# Nanobody variants against PYD and CARD domain containing protein

The target was the PYD and CARD domain containing protein from Sparidae.

Target sequence: MPPKTIKRAIKNCLENLPEKDFKKFCDALISDAGIATSRVENKDYLEVTNVIVSNFGEAKALDVVIELLEDIGCKDKADALVAETKELTSKAGSSRSAGASAGTDRVTPKADGGHFVDKHKVQLIQRVKSIAQILDQLLTKKVINQETYDHIRALRPPQEQMRELYSFLNAPACKDIFYEILVENQKYLIDDLKKNE

Starting nanobody, numbered sequentially along the chain: EVQLVESGGGVVQPGRSLRLSCAASGFNIKFFTMHWVRQAPGKGLEWIGNIKFKGATDYNPSLKSLVTISRDDSTNTLYLQMNSLRAEDTAIYYCAREDDYEGYFDYWGKGTLVTVSS

Structure prediction before any mutation:
């Protein structure tokens, strides 16, 4: 029976690894893929599957598992996983957003308040009406990833969605893209805000 | 201990090209989306672009024709190629690692200064 989800495919693959290969896999997760030792040390295949999927998201998690299996010499398992998930990955087709954070105090001066979307943050939060369309475009343009999109879409009311979106818009390029989407979708609001600068 | 160390900055003449490097340690760069960001004197951060786990790149539309991001997985090194440099490209250039869960940058280098002047 082919797995119905990427997470289930990863779980089955890790469950069927010999103990020595599972230990090698977990070591590679720590050393190469940036997973903290405490999250995988002495954990079983189910716990490790959950950690991988929560850390990377399902689509990237699959590719990470495949690459790690190849790196530790388990190419037959990697090829089997690719074969098992071929239909799942061909239907997904979604891209991951490139989120940006400017939150390091060590290297960056505090100049973010100069961007149009930051200057007008309060009014944009209150007055933007159709945030779902804006979020769809931000996902398509890779400003946010699928997990961030799903998280924000679950919030109520729309003002909370806007507030949360701002916590993910850290790089000026991401703010530029957000501004462009606003101009395309909220033209009257943007024109009004420009008059009142 | 994750570390990112930028190098290759310096004084260059307008019109020239420059390649910056970011040496990564404590993780395998191929598994992460890696970014280049710059900050000109007296200005905010400007995102340049990224390279993703499978090698796809995205660029700031205003810089797309001037820059190329690449990496060498065998040396665990990220690169930024900049062409046709202008005085306005004078900035501190940083590499940063994206956190897959939150989408923010969890590690930054200290930066390397590029000064474009004649």
């Amino acid at each position: 029976m082919p797995p119905k989800t990427i997470k289930r495919a990863i779980k089955n693959c890790l469950e069927n690894l010999p103990e020595k290969d599972f230990k090698k896999f977990c070591d590679a997760l720590i050393s190469d893929a940036g997973i903290a030792t405490s999250r995988v040390e002495n954990k079983d295949y189910l716990e490790v599957t959950n950690v991988i999927v929560s850390n990377f998201g399902e689509a990237k998690a699959l590719d990470v598992v495949i690459e790690l299996l190849e790196d530790i010499g388990c190419k037959d398992k990697a090829d089997a996983l690719v074969a098992e998930t071929k239909e799942l990955t061909s239907k997904a087709g979604s891209s991951r957003s490139a989120g940006a954070s400017a939150g390091t105090d060590r290297v960056t001066p505090k100049a973010d308040g100069g961007h149009f979307v930051d200057k007008h943050k309060v009014q944009l939060i209150q007055r933007v009406k159709s945030i779902a369309q804006i979020l769809d475009q931000l996902l398509t343009k890779k400003v946010i990833n699928q997990e961030t999109y799903d998280h924000i879409r679950a919030l109520r009311p729309p003002q909370e969605q806007m507030r949360e979106l701002y916590s993910f818009l850290n790089a000026p390029a991401c703010k530029d893209i957000f501004y462009e989407i606003l101009v395309e979708n909220q033209k009257y609001l943007i024109d009004d805000l420009k008059k009142n600068e | 201990e994750v570390q990112l160390v930028e190098s290759g900055g310096g004084v260059v003449q307008p019109g020239r090209s420059l390649r910056l490097s970011c040496a990564a340690s404590g993780f395998n760069i191929k598994f992460f989306t890696m970014h280049w960001v710059r900050q000109a004197p007296g200005k905010g951060l400007e995102w340049i672009g990224n390279i993703k786990f499978k090698g796809a790149t995205d660029y700031n539309p205003s810089l797309k024709s001037l820059v190329t991001i690449s990496r060498d997985d065998s040396t665990n090194t990220l690169y930024l190629q900049m062409n046709s440099l202008r005085a306005e490209d004078t900035a501190i250039y940083y590499c940063a690692r994206e956190d897959d869960y939150e989408g923010y940058f969890d590690y930054w280098g200290k930066g390397t200064l590029v000064t474009v002047s004649s």

All structures and changes in binding described here were predicted by a computational model, and none was measured.

## 1. F31L and Y101F

The variant combining F31L in CDR1 with Y101F in CDR3 was predicted to be strongly deleterious relative to the starting design. Binder Phe31 had rested against target Asp32, Ala33, Val64, Glu67 and Leu68, with a backbone hydrogen bond to target Lys60, whereas binder Tyr101 had no consistent partner. The model could not place the variant reliably. Leucine may have covered this partly hydrophobic patch less well than a flat ring, although the mutations were not tested separately.

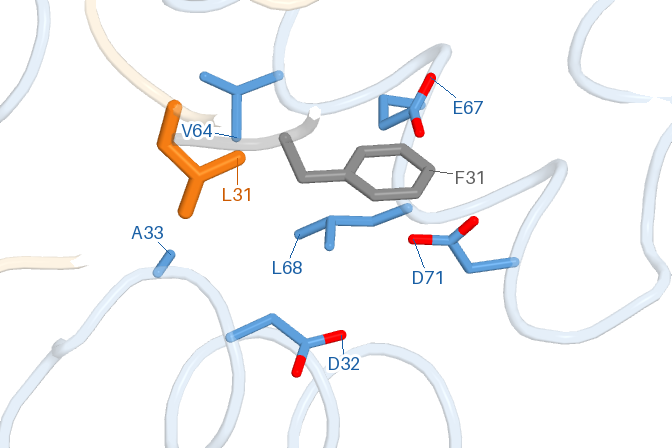
F31L is shown near target Asp32, Ala33, Val64 and Leu68, with the old side chain in gray, the new one in orange and target residues in blue. Only one of the repeated predictions is pictured each time, with dashes for its possible hydrogen bonds; some don't hold up in repeat predictions, and the text doesn't count them.

## 2. N28Y and F31V

With N28Y and F31V, the nanobody came out far behind the starting design in the prediction. Binder Asn28 had lain against target Asp32, their backbones joined by a hydrogen bond. No dependable complex emerged to show the new contacts. The short, branched valine probably could not fill the space of binder Phe31, but a bulky tyrosine at position 28 may also have contributed.

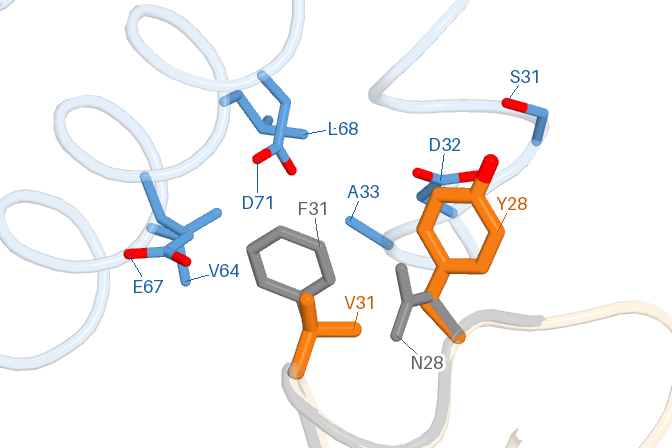
F31V and N28Y are superimposed on the earlier complex, near target Asp32, Ala33, Val64 and Leu68.

## 3. F32I and F53W

By the model, F32I together with F53W made the nanobody much less likely to bind. Binder Phe32 had touched target Ala33, while Phe53 in CDR2 had lain against the helical target residues Lys60, Asp63 and Val64. The variant's placement was uncertain. Both replacements were hydrophobic, which suggested that shape or size mattered at one or both positions.

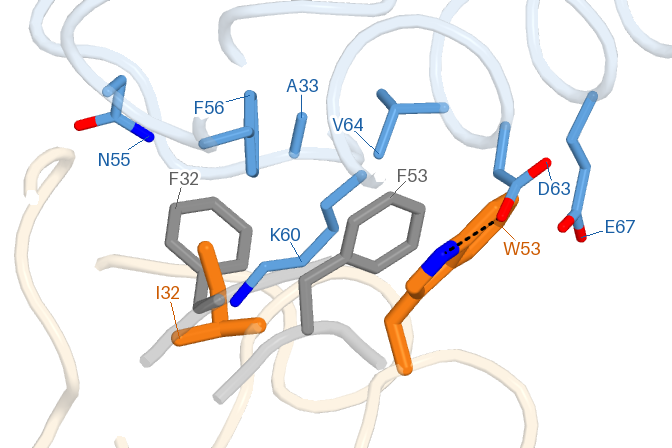
F53W and F32I appear with target Ala33, Lys60, Asp63 and Val64.

## 4. Y104F and F105Y

The CDR3 mutations Y104F and F105Y were predicted to be neutral, so the starting design remained the running best. Binder Tyr104 had only grazed target Asn170, and binder Phe105 had no regular contact. The nanobody shifted, but neither new residue engaged the target consistently. Moving a hydroxyl group between these rings apparently mattered little, perhaps because neither carried the interface.

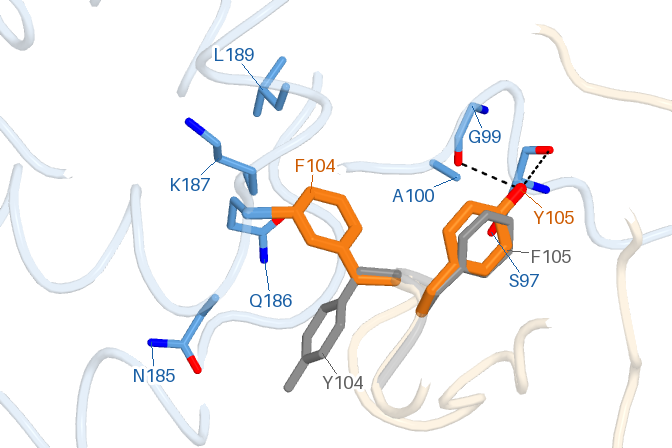
Y104F and F105Y are drawn near target Ser97, Gly99, Asn185 and Gln186, with the old binder overlaid on the new complex.

## 5. F53G

The single mutation F53G was predicted to be highly deleterious. It removed the ring that had covered target Lys60, Asp63 and Val64, and the model found no convincing arrangement without it. Even charged residues offer methylene groups for a ring to lie on, so lost packing was a plausible cause. Glycine may also have made CDR2 more flexible.

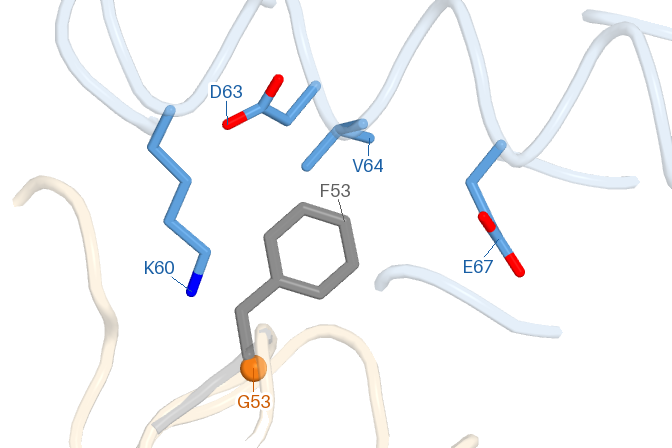
F53G is overlaid on the earlier complex beside target Lys60, Asp63, Val64 and Glu67.

## 6. F27L and G103Y

Pairing F27L with G103Y put the variant far behind the running best in the prediction. Binder Phe27 had merely brushed target Ser31 and Asp32, binder Gly103 had no stable contact, and the variant could not be positioned with confidence. The contacts did not explain the loss; a disturbance of loop shape was one possibility.

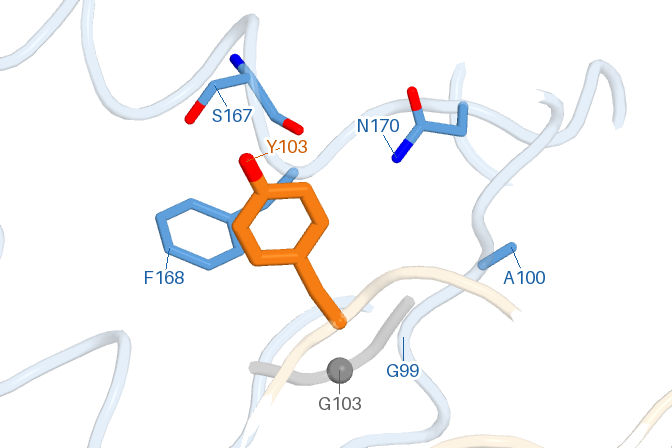
G103Y is superimposed on the earlier complex near target Gly99, Ala100, Phe168 and Asn170.

## 7. K30Y

The K30Y variant was much less likely to bind, by the model. Binder Lys30 had lain along target Glu67 and formed salt bridges with Glu67 and Asp71, acidic residues about a helical turn apart. No reliable structure showed where tyrosine went, but its neutral side chain could not form salt bridges, which probably accounted for much of the loss.

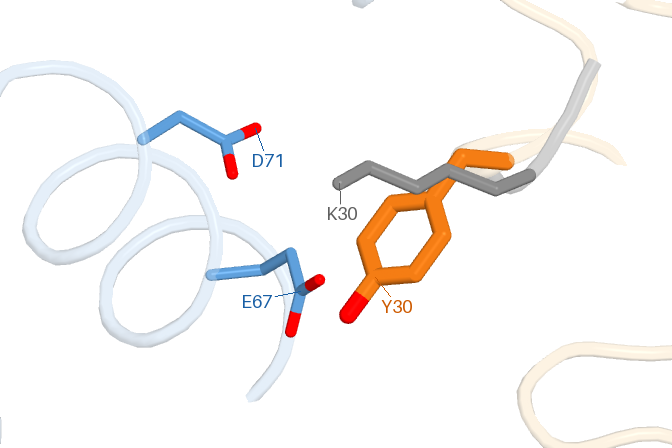
K30Y is placed on the earlier complex beside target Glu67 and Asp71.

## 8. K30R

K30R was predicted to be deleterious, though less severely than K30Y. Arginine retained the positive charge that had paired with target Glu67 and Asp71, yet its contacts could not be modelled with confidence. Charge may have softened the loss, while the broad guanidinium group perhaps fitted less well than the compact amino group of lysine.

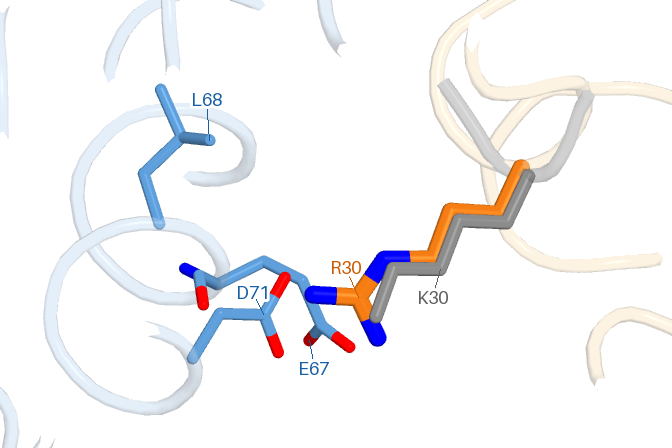
K30R is overlaid on the earlier complex with target Glu67, Leu68 and Asp71.

## 9. K30H

K30H came out far behind in the prediction, leaving the starting design as the running best. The model gave no trustworthy placement. Histidine is shorter than lysine and mostly uncharged at neutral pH, so it was unlikely to bridge target Glu67 and Asp71. Together, the substitutions at binder position 30 suggested a need for both charge and suitable geometry.

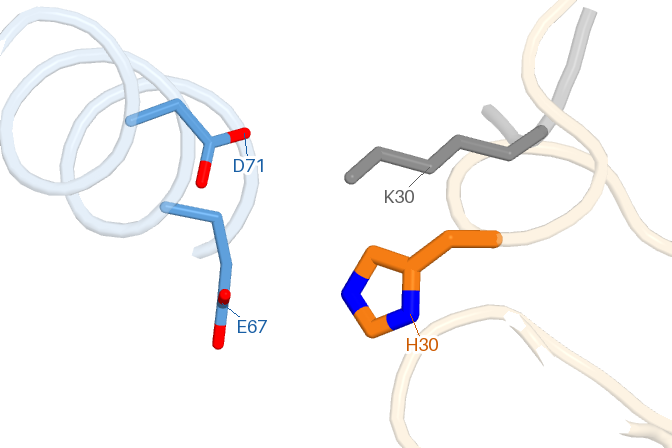
K30H is shown beside target Glu67 and Asp71.

## 10. D100N

D100N in CDR3 was predicted to be beneficial, and this variant became the running best. Binder Asp100 had contacted target Phe56 and formed a salt bridge with target Lys60. Asn100 kept the Phe56 contact and made a hydrogen bond to Lys60, with the nanobody now in a different orientation.

A salt bridge is not always worth more than a neutral hydrogen bond. The amide may have been easier to strip of water beside an aromatic ring, or better tolerated by a site rich in acidic residues. Because the orientation also changed, the gain could not be assigned to one contact.

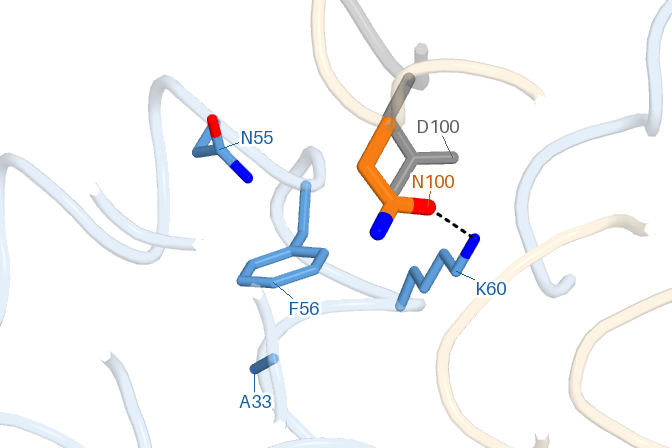
D100N appears with target Asn55, Phe56 and Lys60, with the old binder superimposed on the new complex.

## 11. F31W and H35I

Added to the D100N background, F31W and H35I made binding much less likely, by the model. Binder Phe31 had still occupied the patch formed by target Asp32, Ala33, Val64, Glu67 and Leu68, whereas binder His35 had no persistent target contact. The variant's interface was left unresolved. Tryptophan may have been too large for the patch, although H35I could instead have disturbed the nanobody's own structure.

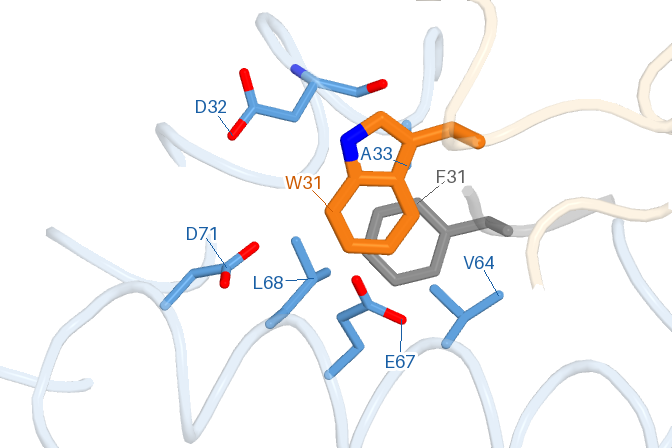
F31W is drawn among target Asp32, Ala33, Val64, Glu67 and Leu68.

## 12. N28K and E102Y

The variant with N28K and E102Y came out ahead in the prediction, and both mutations joined D100N in the running best. Binder Lys28 preserved the packing and backbone hydrogen bond that asparagine had made with target Asp32, and added a salt bridge to it. The nanobody shifted, and neither glutamate nor tyrosine at binder position 102 had a consistent partner.

The salt bridge offered the most direct explanation. However, both mutations made the binder's net charge more positive, and either could have helped at an acidic site.

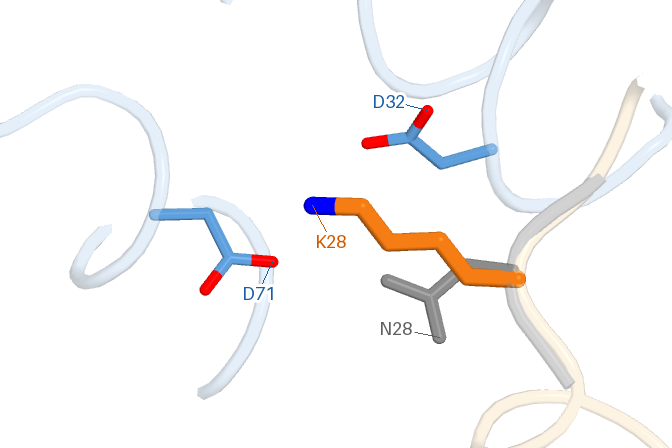
N28K is shown with target Asp32 and Asp71, with the old binder overlaid on the new complex.

## 13. K28F and Y102K

Mutating the same positions through K28F and Y102K was predicted to be strongly deleterious. Phenylalanine could not keep the salt bridge to target Asp32, while the new lysine replaced a tyrosine that had not engaged the target. The model settled on no clear binding arrangement. Since net charge was unchanged, the location of the charge may have mattered, though neither mutation was isolated.

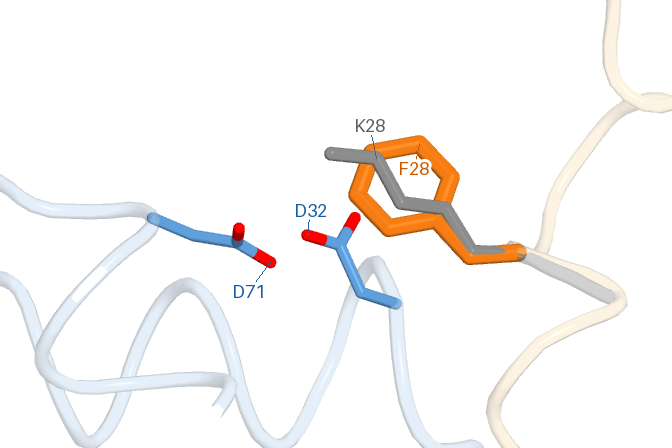
K28F is superimposed on the earlier complex near target Asp32 and Asp71.

## 14. E98Q and Y101Q

E98Q with Y101Q made the nanobody more likely to bind, by the model, and both were carried into the running best. Binder Tyr101, initially without a regular partner, had by now come to rest against target Ser54 and Asn55. Gln101 contacted Asn55 and formed a hydrogen bond between their backbones. Binder position 98 had no lasting target contact before or after. The nanobody shifted, losing a salt bridge between its Lys54 and target Asp63.

The slimmer glutamine may have let the backbones approach, and removing the charge of Glu98 may have eased repulsion from the acidic site. Their separate contributions remained unknown.

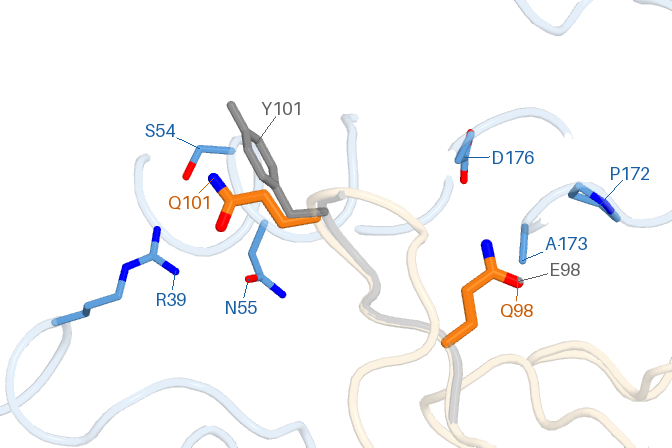
Y101Q and E98Q appear near target Arg39, Ser54 and Asn55, with the old binder superimposed on the new complex.

## 15. F32R and Q101N

The combination of F32R and Q101N fell far behind the running best in the prediction. Binder Phe32 had covered target Ala33, and binder Gln101 had engaged target Asn55; the new contacts could not be assigned reliably. Charged arginine was plausibly a poor partner for the alanine methyl group. Asparagine could in principle keep a backbone hydrogen bond, but its shorter side chain may have altered the local fit.

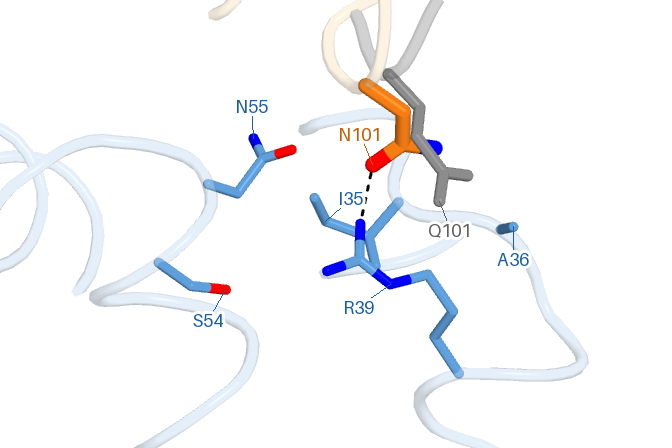
Q101N is shown near target Arg39, Ser54 and Asn55.

## 16. F31I and Y102N

F31I with Y102N was predicted to be highly deleterious. In a shifted complex, binder Ile31 kept contact with target Asp32, Ala33, Val64 and Glu67, gaining Phe56 but losing Leu68. Binder Phe53 also reached target Glu67, while binder position 102 remained without a stable partner.

New contacts thus did not guarantee a better prediction. Isoleucine may have filled the patch less snugly than phenylalanine, particularly toward Leu68, although an effect of Y102N could not be excluded.

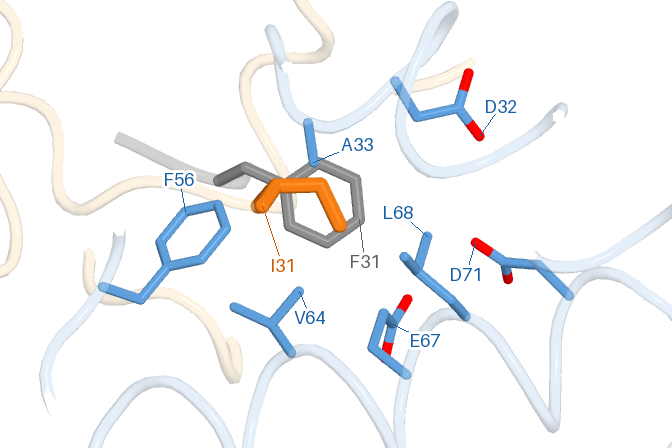
F31I is drawn among target Ala33, Phe56, Val64, Glu67 and Leu68.

## 17. F31K and F105K

By the model, the variant carrying F31K and F105K was far less likely to bind than the running best. No credible complex was obtained. Binder Phe31 had lain against nonpolar target Ala33, Val64 and Leu68, where burying a lysine would probably be costly despite the acidic residues nearby. Binder Phe105 had no regular target contact, but its replacement may have unsettled CDR3.

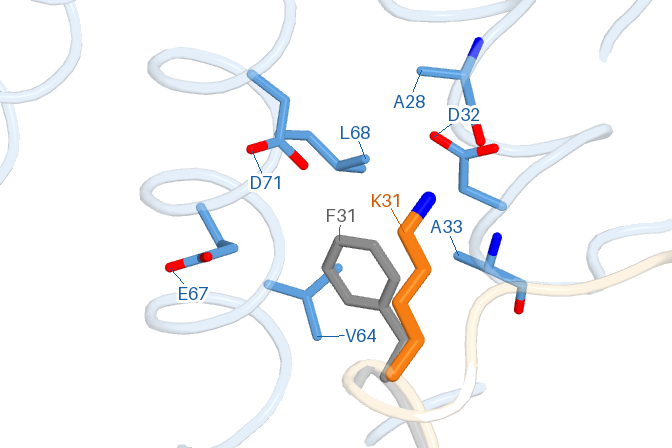
F31K is overlaid on the earlier complex among target Asp32, Ala33, Val64, Glu67 and Leu68.

## The resulting design and the target's preferences

The best design overall was variant 14, carrying N28K, E98Q, D100N, Y101Q and E102Y. It came out far ahead of the starting design in the prediction, and its interface was modelled with moderate confidence.

Final sequence: EVQLVESGGGVVQPGRSLRLSCAASGFKIKFFTMHWVRQAPGKGLEWIGNIKFKGATDYNPSLKSLVTISRDDSTNTLYLQMNSLRAEDTAIYYCARQDNQYGYFDYWGKGTLVTVSS

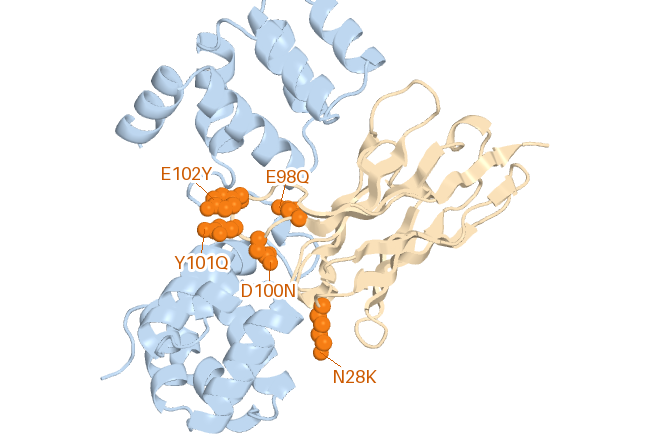
The whole final complex is shown with the target in pale blue, the binder in pale orange and the side chains that differ from the start as orange spheres.

The predictions favored a binder with an aromatic center flanked by positive charges. Binder Phe31 covered the patch around target Ala33, Val64 and Leu68, supported by binder Phe32 on target Ala33 and binder Phe53 on target Asp63 and Val64. Binder Lys30 paired with target Glu67 and Asp71, and binder Lys28 with target Asp32. Single mutations supported the importance of Lys30 and Phe53, whereas the evidence for positions 28, 31 and 32 came from paired changes.

In CDR3, the predictions favored neutral amides and fewer acidic side chains. Binder Asn100 lay against target Phe56, although its hydrogen bond to Lys60 was absent from the final model, and binder Gln101 met the backbone of target Asn55.

The changes to avoid, by the model, were replacing Lys30, even with arginine, and stripping the ring from position 53. Every variant that altered Phe31 or Phe32 also fared much worse. The preferred binder kept phenylalanine at positions 31, 32 and 53, offered lysine at 28 and 30, and carried asparagine at 100 and glutamine at 101.